User: The target is a tetratricopeptide repeat protein from Actinomycetes.

Target sequence: MPLLKKVLTDRVRLLGDEHPDTLTSRANLAAAYWQAGRTNDAIPLLKKVLTDRVRLLGDEHPNTLTSRANLAAAYWQAGRTNDAITLLKKVLTDRVRLLGDEHPDTVAAARVLGVWRAAA

Starting nanobody, numbered sequentially: QVQLVESGGGSVQAGGSLRLSCAASGYTISDYNMAWFRQAPGKGDERVAVIYLISGSTNYADSVKGRFTISQDNAKNTVYLQMNSLKPEDTALYYCASNGLSGSSGYRVNWGQGTQVTVSS

Predicted starting complex, target first:
Amino acid sequence: MPLLKKVLTDRVRLLGDEHPDTLTSRANLAAAYWQAGRTNDAIPLLKKVLTDRVRLLGDEHPNTLTSRANLAAAYWQAGRTNDAITLLKKVLTDRVRLLGDEHPDTVAAARVLGVWRAAA
Amino acid sequence: QVQLVESGGGSVQAGGSLRLSCAASGYTISDYNMAWFRQAPGKGDERVAVIYLISGSTNYADSVKGRFTISQDNAKNTVYLQMNSLKPEDTALYYCASNGLSGSSGYRVNWGQGTQVTVSS
């Protein structure tokens, strides 16, 4: 975790808050927090990455969809089941339209959503 | 490629115990969180236990708290589910899943095939 924080801090200073490498560093730090079970530390970082990628890349860009799925996973881990399902449904809808029903990423999202809905 | 293989299922009388194993290959489990799910006939999936392998923290469904214990053996790349005081309603297909989140690759879940647990009254 300390190394990932330093990389993020340095990239914000050297490249700016919205540079693609800065967004990746922020996403990587959030992933580390999520993996440690530190969900409350992960969510703000994931929200900022998603917000910035929607503005910079558009709502349907593959990196934006990845960011939305990551935020959904964090909400699920936090017990915010309705928020998680809402975000993952949008990811699934967009992947069906962009990649088709049988694409591995579409199938994976559908299976996760099915499990979440059954558990909610 | 990531593979998860469950073992330890079987039939047991109510009140008995079983220990399930979930062995991972193709990756080091410390990069993931591991969970046990179960699916009873005609019901949806339930996450019964999760372990956050970096911190060692655990969480349980209310239906199994105090009876089930999830644990890890990183040397064997394996996660266990100790199930005590089993009840007929614990009858289900039990499967493990690894949950990974990556800034570049995104959220992924890898699923095991499952092992059957049957609890007789």

Model: All structures and binding effects discussed here are computed, not measured.

User: What is your best estimate: does G100S/G103R strengthen, weaken or preserve binding?

Model: It weakens it greatly, by this estimate. In the starting binder's CDR3 loop, G100 grazes target W34, and the G103 backbone hydrogen-bonds to target N28. The variant has no reliable modelled position. Arginine may crowd that spot, but neither mutation is tested alone.

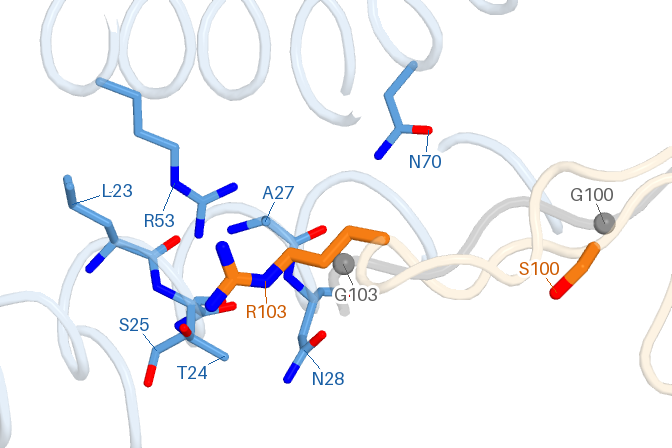
G100S/G103R overlaid on the earlier pose near target T24, N28 and R53, with old side chains gray, new ones orange and target residues blue. Here and below, any dashes link polar atoms that lie close in one sampled model; the text counts only contacts that most of the models share.

User: In what direction, if any, would N99E/S105N/G106V move binding?

Model: Sharply downward, the prediction says. In CDR3, N99 rests against target W34, while S105 and G106 skim target T66. With no dependable structure for the variant, the contacts cannot identify the culprit.

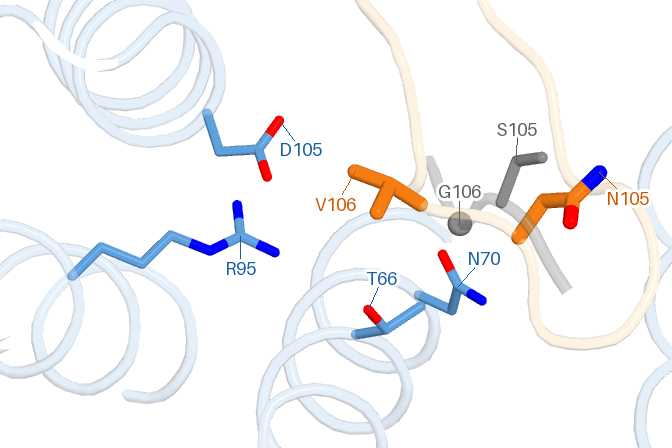
S105N and G106V near target T66, N70 and R95.

User: How does D31S/Y52F/Y107L affect binding strength?

Model: Predicted strength drops steeply. Originally, the backbone of CDR1's D31 hydrogen-bonds to target Q35, CDR2's Y52 lies against target G37 and Q77, and CDR3's Y107 nestles among target W34, A73 and W116. The variant cannot be placed reliably, perhaps because leucine lacks the broad ring that suits those tryptophans.

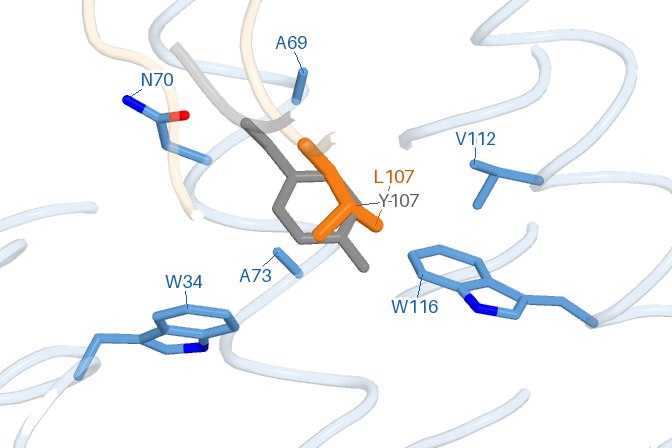
Y107L among target W34, A73 and W116.

User: I need a binder at least as good as the current lead. Does Y107G clear that bar?

Model: No, it is predicted to fall far short of the starting design, with no trustworthy bound arrangement. Glycine could in principle keep binder Y107's backbone hydrogen bond to target N70, so the missing side chain is the likely problem.

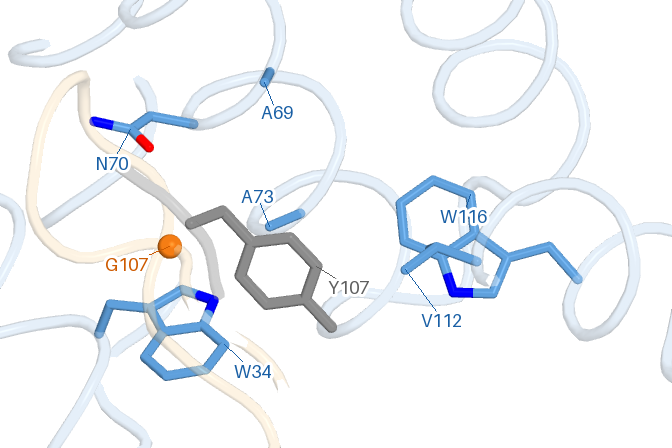
Y107G superimposed on the earlier pose, with target W34, N70 and W116.

User: Does Y107V reduce the binder's hold on the target?

Model: Yes, the expected hold is much reduced, and the placement is again uncertain. Valine is hydrophobic but short, which suggests that this site needs the reach and flat face of a ring.

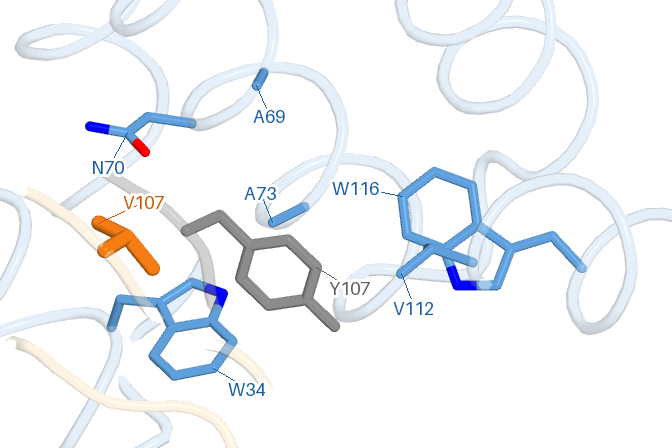
Y107V overlaid on the earlier pose, with target W34, A73 and W116.

User: What's the binding verdict on L53S?

Model: Favorable: stronger predicted binding, making this the current lead. In CDR2, L53 has no consistent target contact, whereas S53 forms a backbone-to-backbone hydrogen bond with target Q35. Binder N33 also gains a hydrogen bond to the backbone of target W34. A small polar residue may let the loop settle against this helix end.

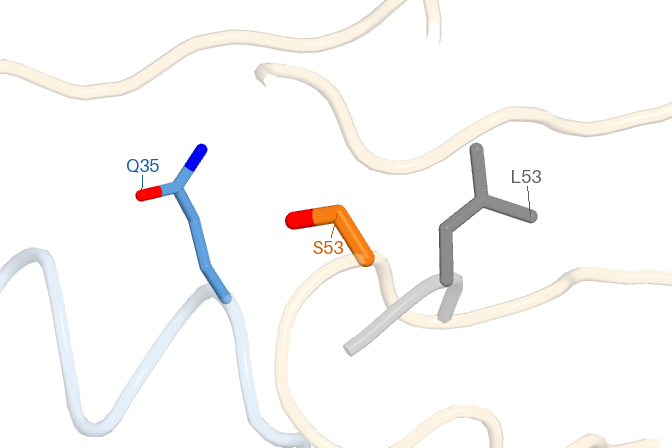
L53S beside target Q35.

User: Would you estimate that L101I/S102Y/S105A strengthens, weakens or preserves binding?

Model: It weakens it greatly relative to the L53S lead, by this estimate. In CDR3, I101 keeps leucine's contacts with target A31, W34 and N70, and A105 still skims target T66. However, Y102 loses serine's backbone hydrogen bond to target N70, and the bonds from binder N33 and G103 vanish too. Bulky tyrosine may displace the loop, though its effect is not isolated.

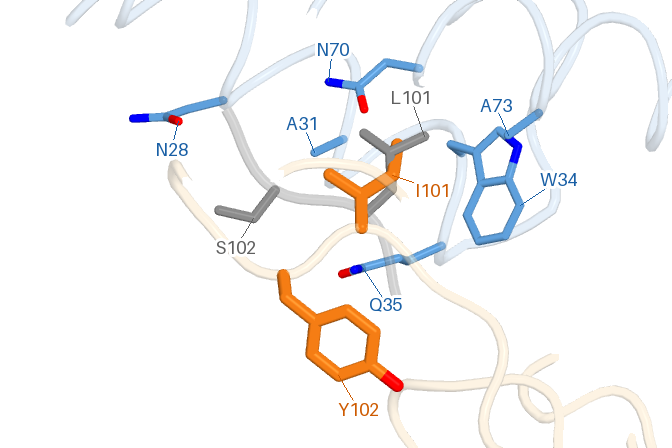
L101I and S102Y near target N28, W34 and N70.

User: Which way, if any, would Y52S/S55I/G106Q shift binding?

Model: Far downward, as modelled. In the current lead, CDR2's Y52 covers target A36, G37 and Q77, and S55 hydrogen-bonds to the backbone of target A36. The mutations remove that ring and that hydroxyl while adding bulk in CDR3. No reliable complex emerges to show which matters.

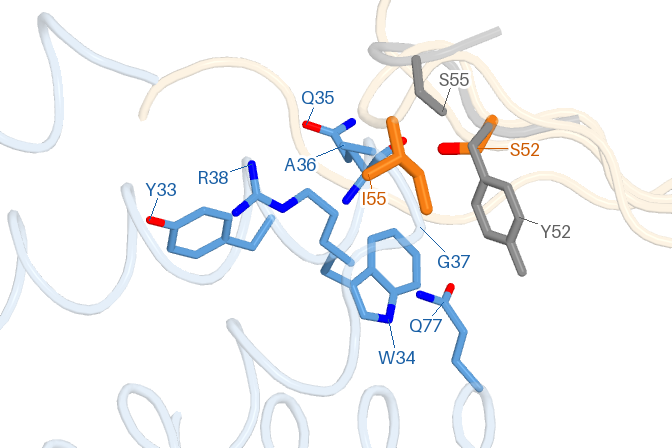
Y52S and S55I placed on the earlier pose, near target A36, G37 and Q77.

User: What is the impact of L101W on binding strength?

Model: Computed strength decreases markedly. Tryptophan keeps leucine's contacts and also reaches target L46, but binder S102 loses its backbone bond to target N70. The large double ring may fit this hydrophobic patch only at the loop's expense.

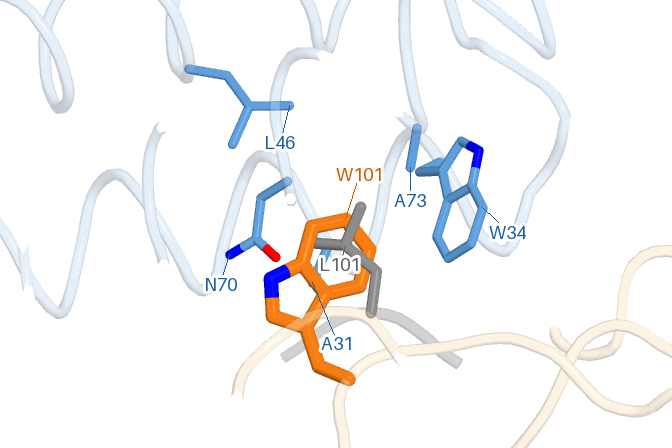
L101W among target A31, W34, L46 and N70.

User: Is Y52S/L101K at least as good as the current lead?

Model: No, it is expected to fall well short, and its position is unresolved. Serine removes the CDR2 ring, and lysine brings a charge to the largely nonpolar patch around target A31 and W34. Either could be costly.

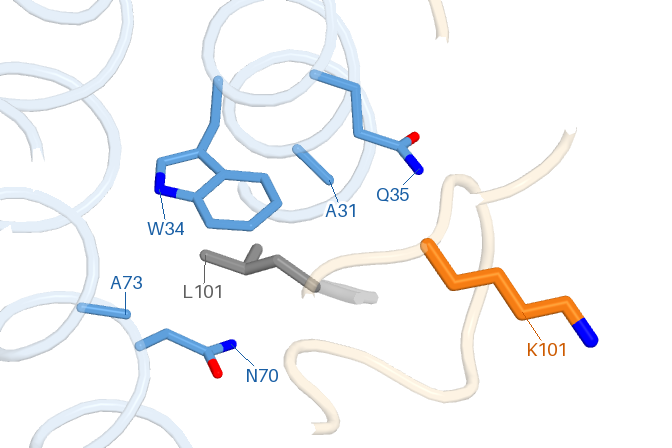
L101K overlaid on the earlier pose, near target A31, W34 and N70.

User: Does I54L/G106V/R108Y loosen the binder's hold?

Model: Yes, the predicted hold is far weaker. In the current lead, I54 fits against target A32, Q35 and A36, and CDR3's R108 forms a salt bridge with target D105, which tyrosine cannot replace. G106V appears in a second poor variant, but without a credible structure the cause stays open.

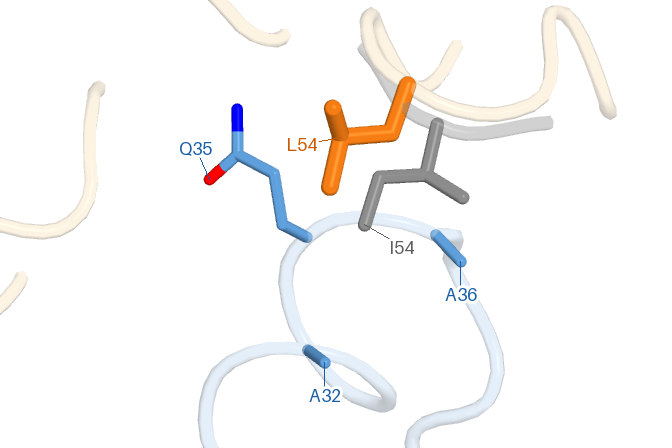
I54L beside target A32, Q35 and A36.

User: What's the verdict on S57T/V109P?

Model: Unfavorable: much weaker modelled binding. CDR2's position 57 hardly engages the target either way, and CDR3's P109 still meets target V112. Yet binder S102 and G103 lose their backbone bonds, and Y52 leaves target Q77. Proline's rigidity may reshape CDR3, outweighing new packing by binder R108.

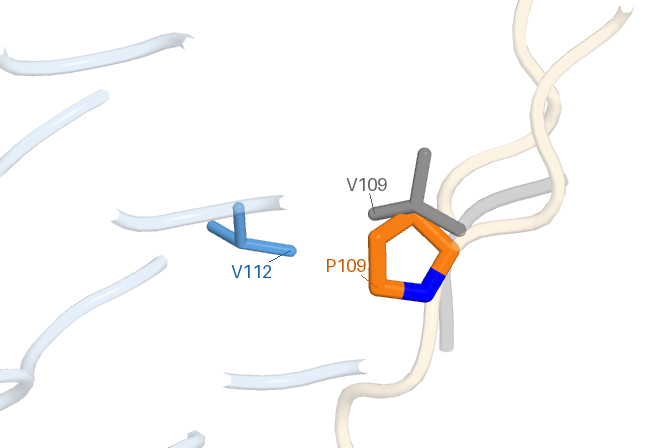
V109P beside target V112.

User: By your estimate, does S102R strengthen, weaken or preserve binding?

Model: It weakens it, by this estimate. Arginine only brushes target Q35, and the backbone bond to target N70 disappears, along with the hydrogen bonds from binder N33 and G103. As with tyrosine here, a large side chain seems to suit this turn poorly.

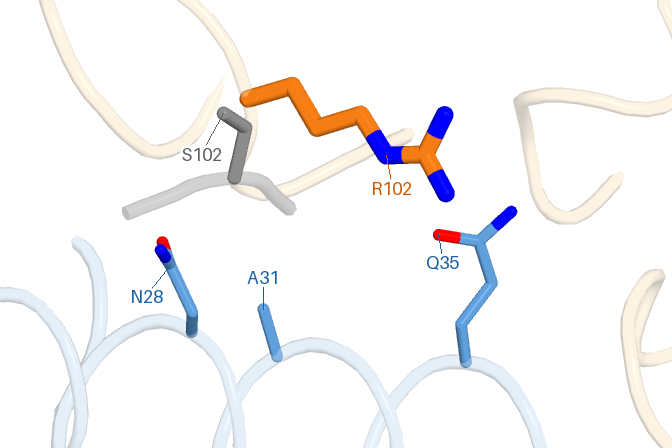
S102R near target N28, A31 and Q35.

User: In what direction, if any, does Y32F/Y52S/N99S take binding?

Model: Steeply downward, in the prediction. Binder F32 and S52 gain hydrogen bonds with target Q35, but Y52's packing is gone and S99 only grazes target W34. Binder N33 and G103 also lose their hydrogen bonds. The new polar contacts apparently cannot repay those losses.

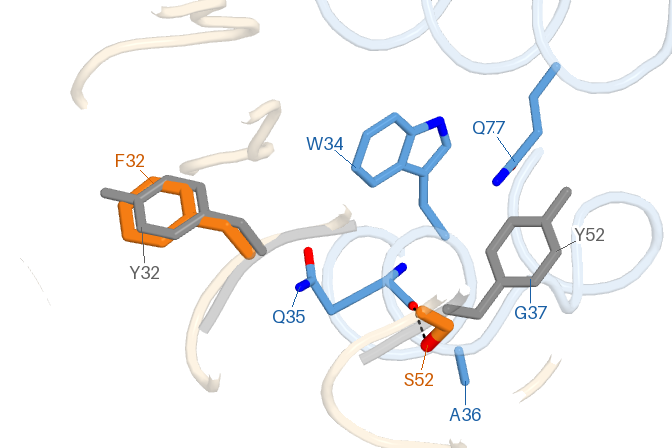
Y32F and Y52S near target Q35, G37 and Q77.

User: What does Y52H/S53T/S104G do to binding strength?

Model: Predicted strength falls greatly. Histidine offers target G37 and Q77 a smaller, more polar ring, threonine adds a branch beside target Q35, and glycine may loosen CDR3 near target N28. The variant's placement is too uncertain to separate these possibilities.

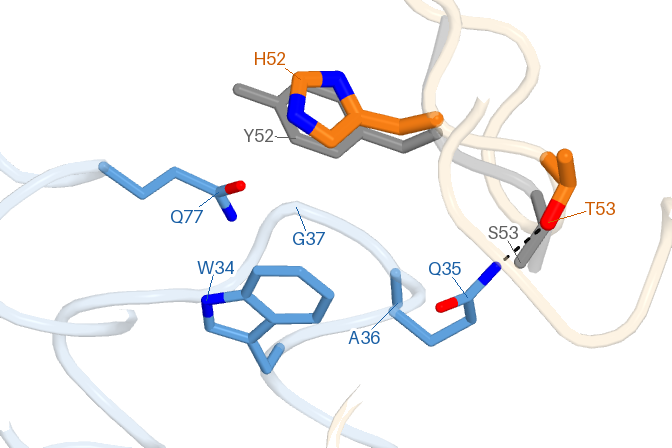
Y52H and S53T near target Q35, G37 and Q77.

User: Does N99E/L101F/S105N at least match the current lead?

Model: Yes, it is predicted to surpass it and becomes the current lead, retaining L53S. Binder F101 adds target L46 to leucine's contacts, E99 still rests on target W34, N105 brushes target N70, and Y107 gains target A69.

Phenylalanine may fill the patch more comfortably than tryptophan, although both variants reach target L46 and lose binder S102's bond, so contacts alone don't explain the difference. N99E/S105N also accompanied G106V earlier, which casts suspicion on that valine.

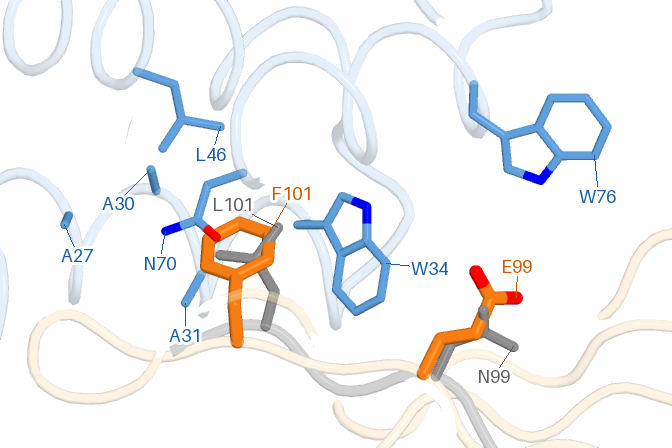
N99E and L101F near target A31, W34, L46 and W76.

User: Does G100R/G106S reduce how well the binder holds on?

Model: No, the computed hold becomes firmer, and both mutations are kept. Where glycine made only glancing contact, binder S106 sits against target T66 and hydrogen-bonds to target R95. Binder F101 gains target A73, and S102 recovers its bond to target N70. Binder R100 merely grazes target W34 and Q35, so serine looks the likelier contributor, though no variant isolates it.

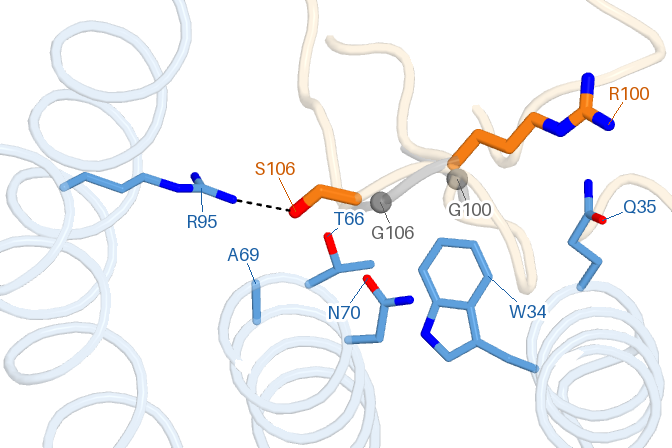
G100R/G106S near target W34, Q35, T66 and R95.

User: Which design is best overall, and what does this target want from a binder?

Model: The best carries L53S/N99E/G100R/L101F/S105N/G106S and is predicted to bind far better than the start.

Its sequence: QVQLVESGGGSVQAGGSLRLSCAASGYTISDYNMAWFRQAPGKGDERVAVIYSISGSTNYADSVKGRFTISQDNAKNTVYLQMNSLKPEDTALYYCASERFSGSNSYRVNWGQGTQVTVSS

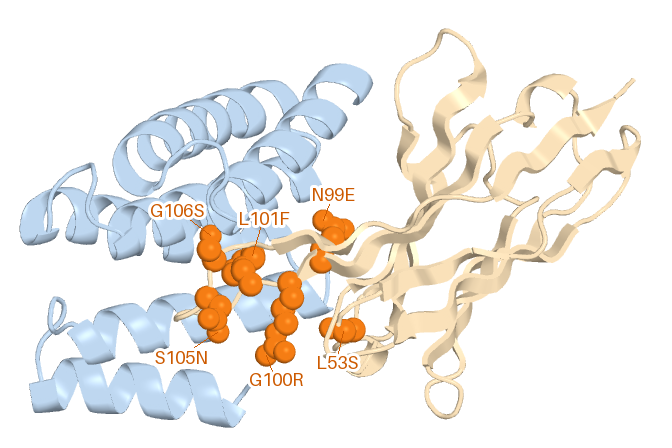
The whole final complex, with the target pale blue, the binder pale orange and side chains that differ from the start as orange spheres.

The predictions favor aromatic packing around target W34: tyrosine at binder position 107 and, less certainly, phenylalanine at 101. They favor small residues at binder 102 and 103, whose backbones bond to target N70 and N28, and a small polar one at 106, facing target R95.

In CDR2, they favor serine at 53, with Y52, I54 and S55 retained against target Q35 through G37. The best design also keeps binder R108 paired with target D105, and binder V109, F37 and W111 over the nonpolar surface of target V112 and V115.

The clearest things to avoid in the binder are glycine or valine at 107, tryptophan at 101 and arginine at 102. Replacing Y52, putting valine or glutamine at 106 and introducing proline at 109 also look unfavorable, though that evidence comes only from combined mutations.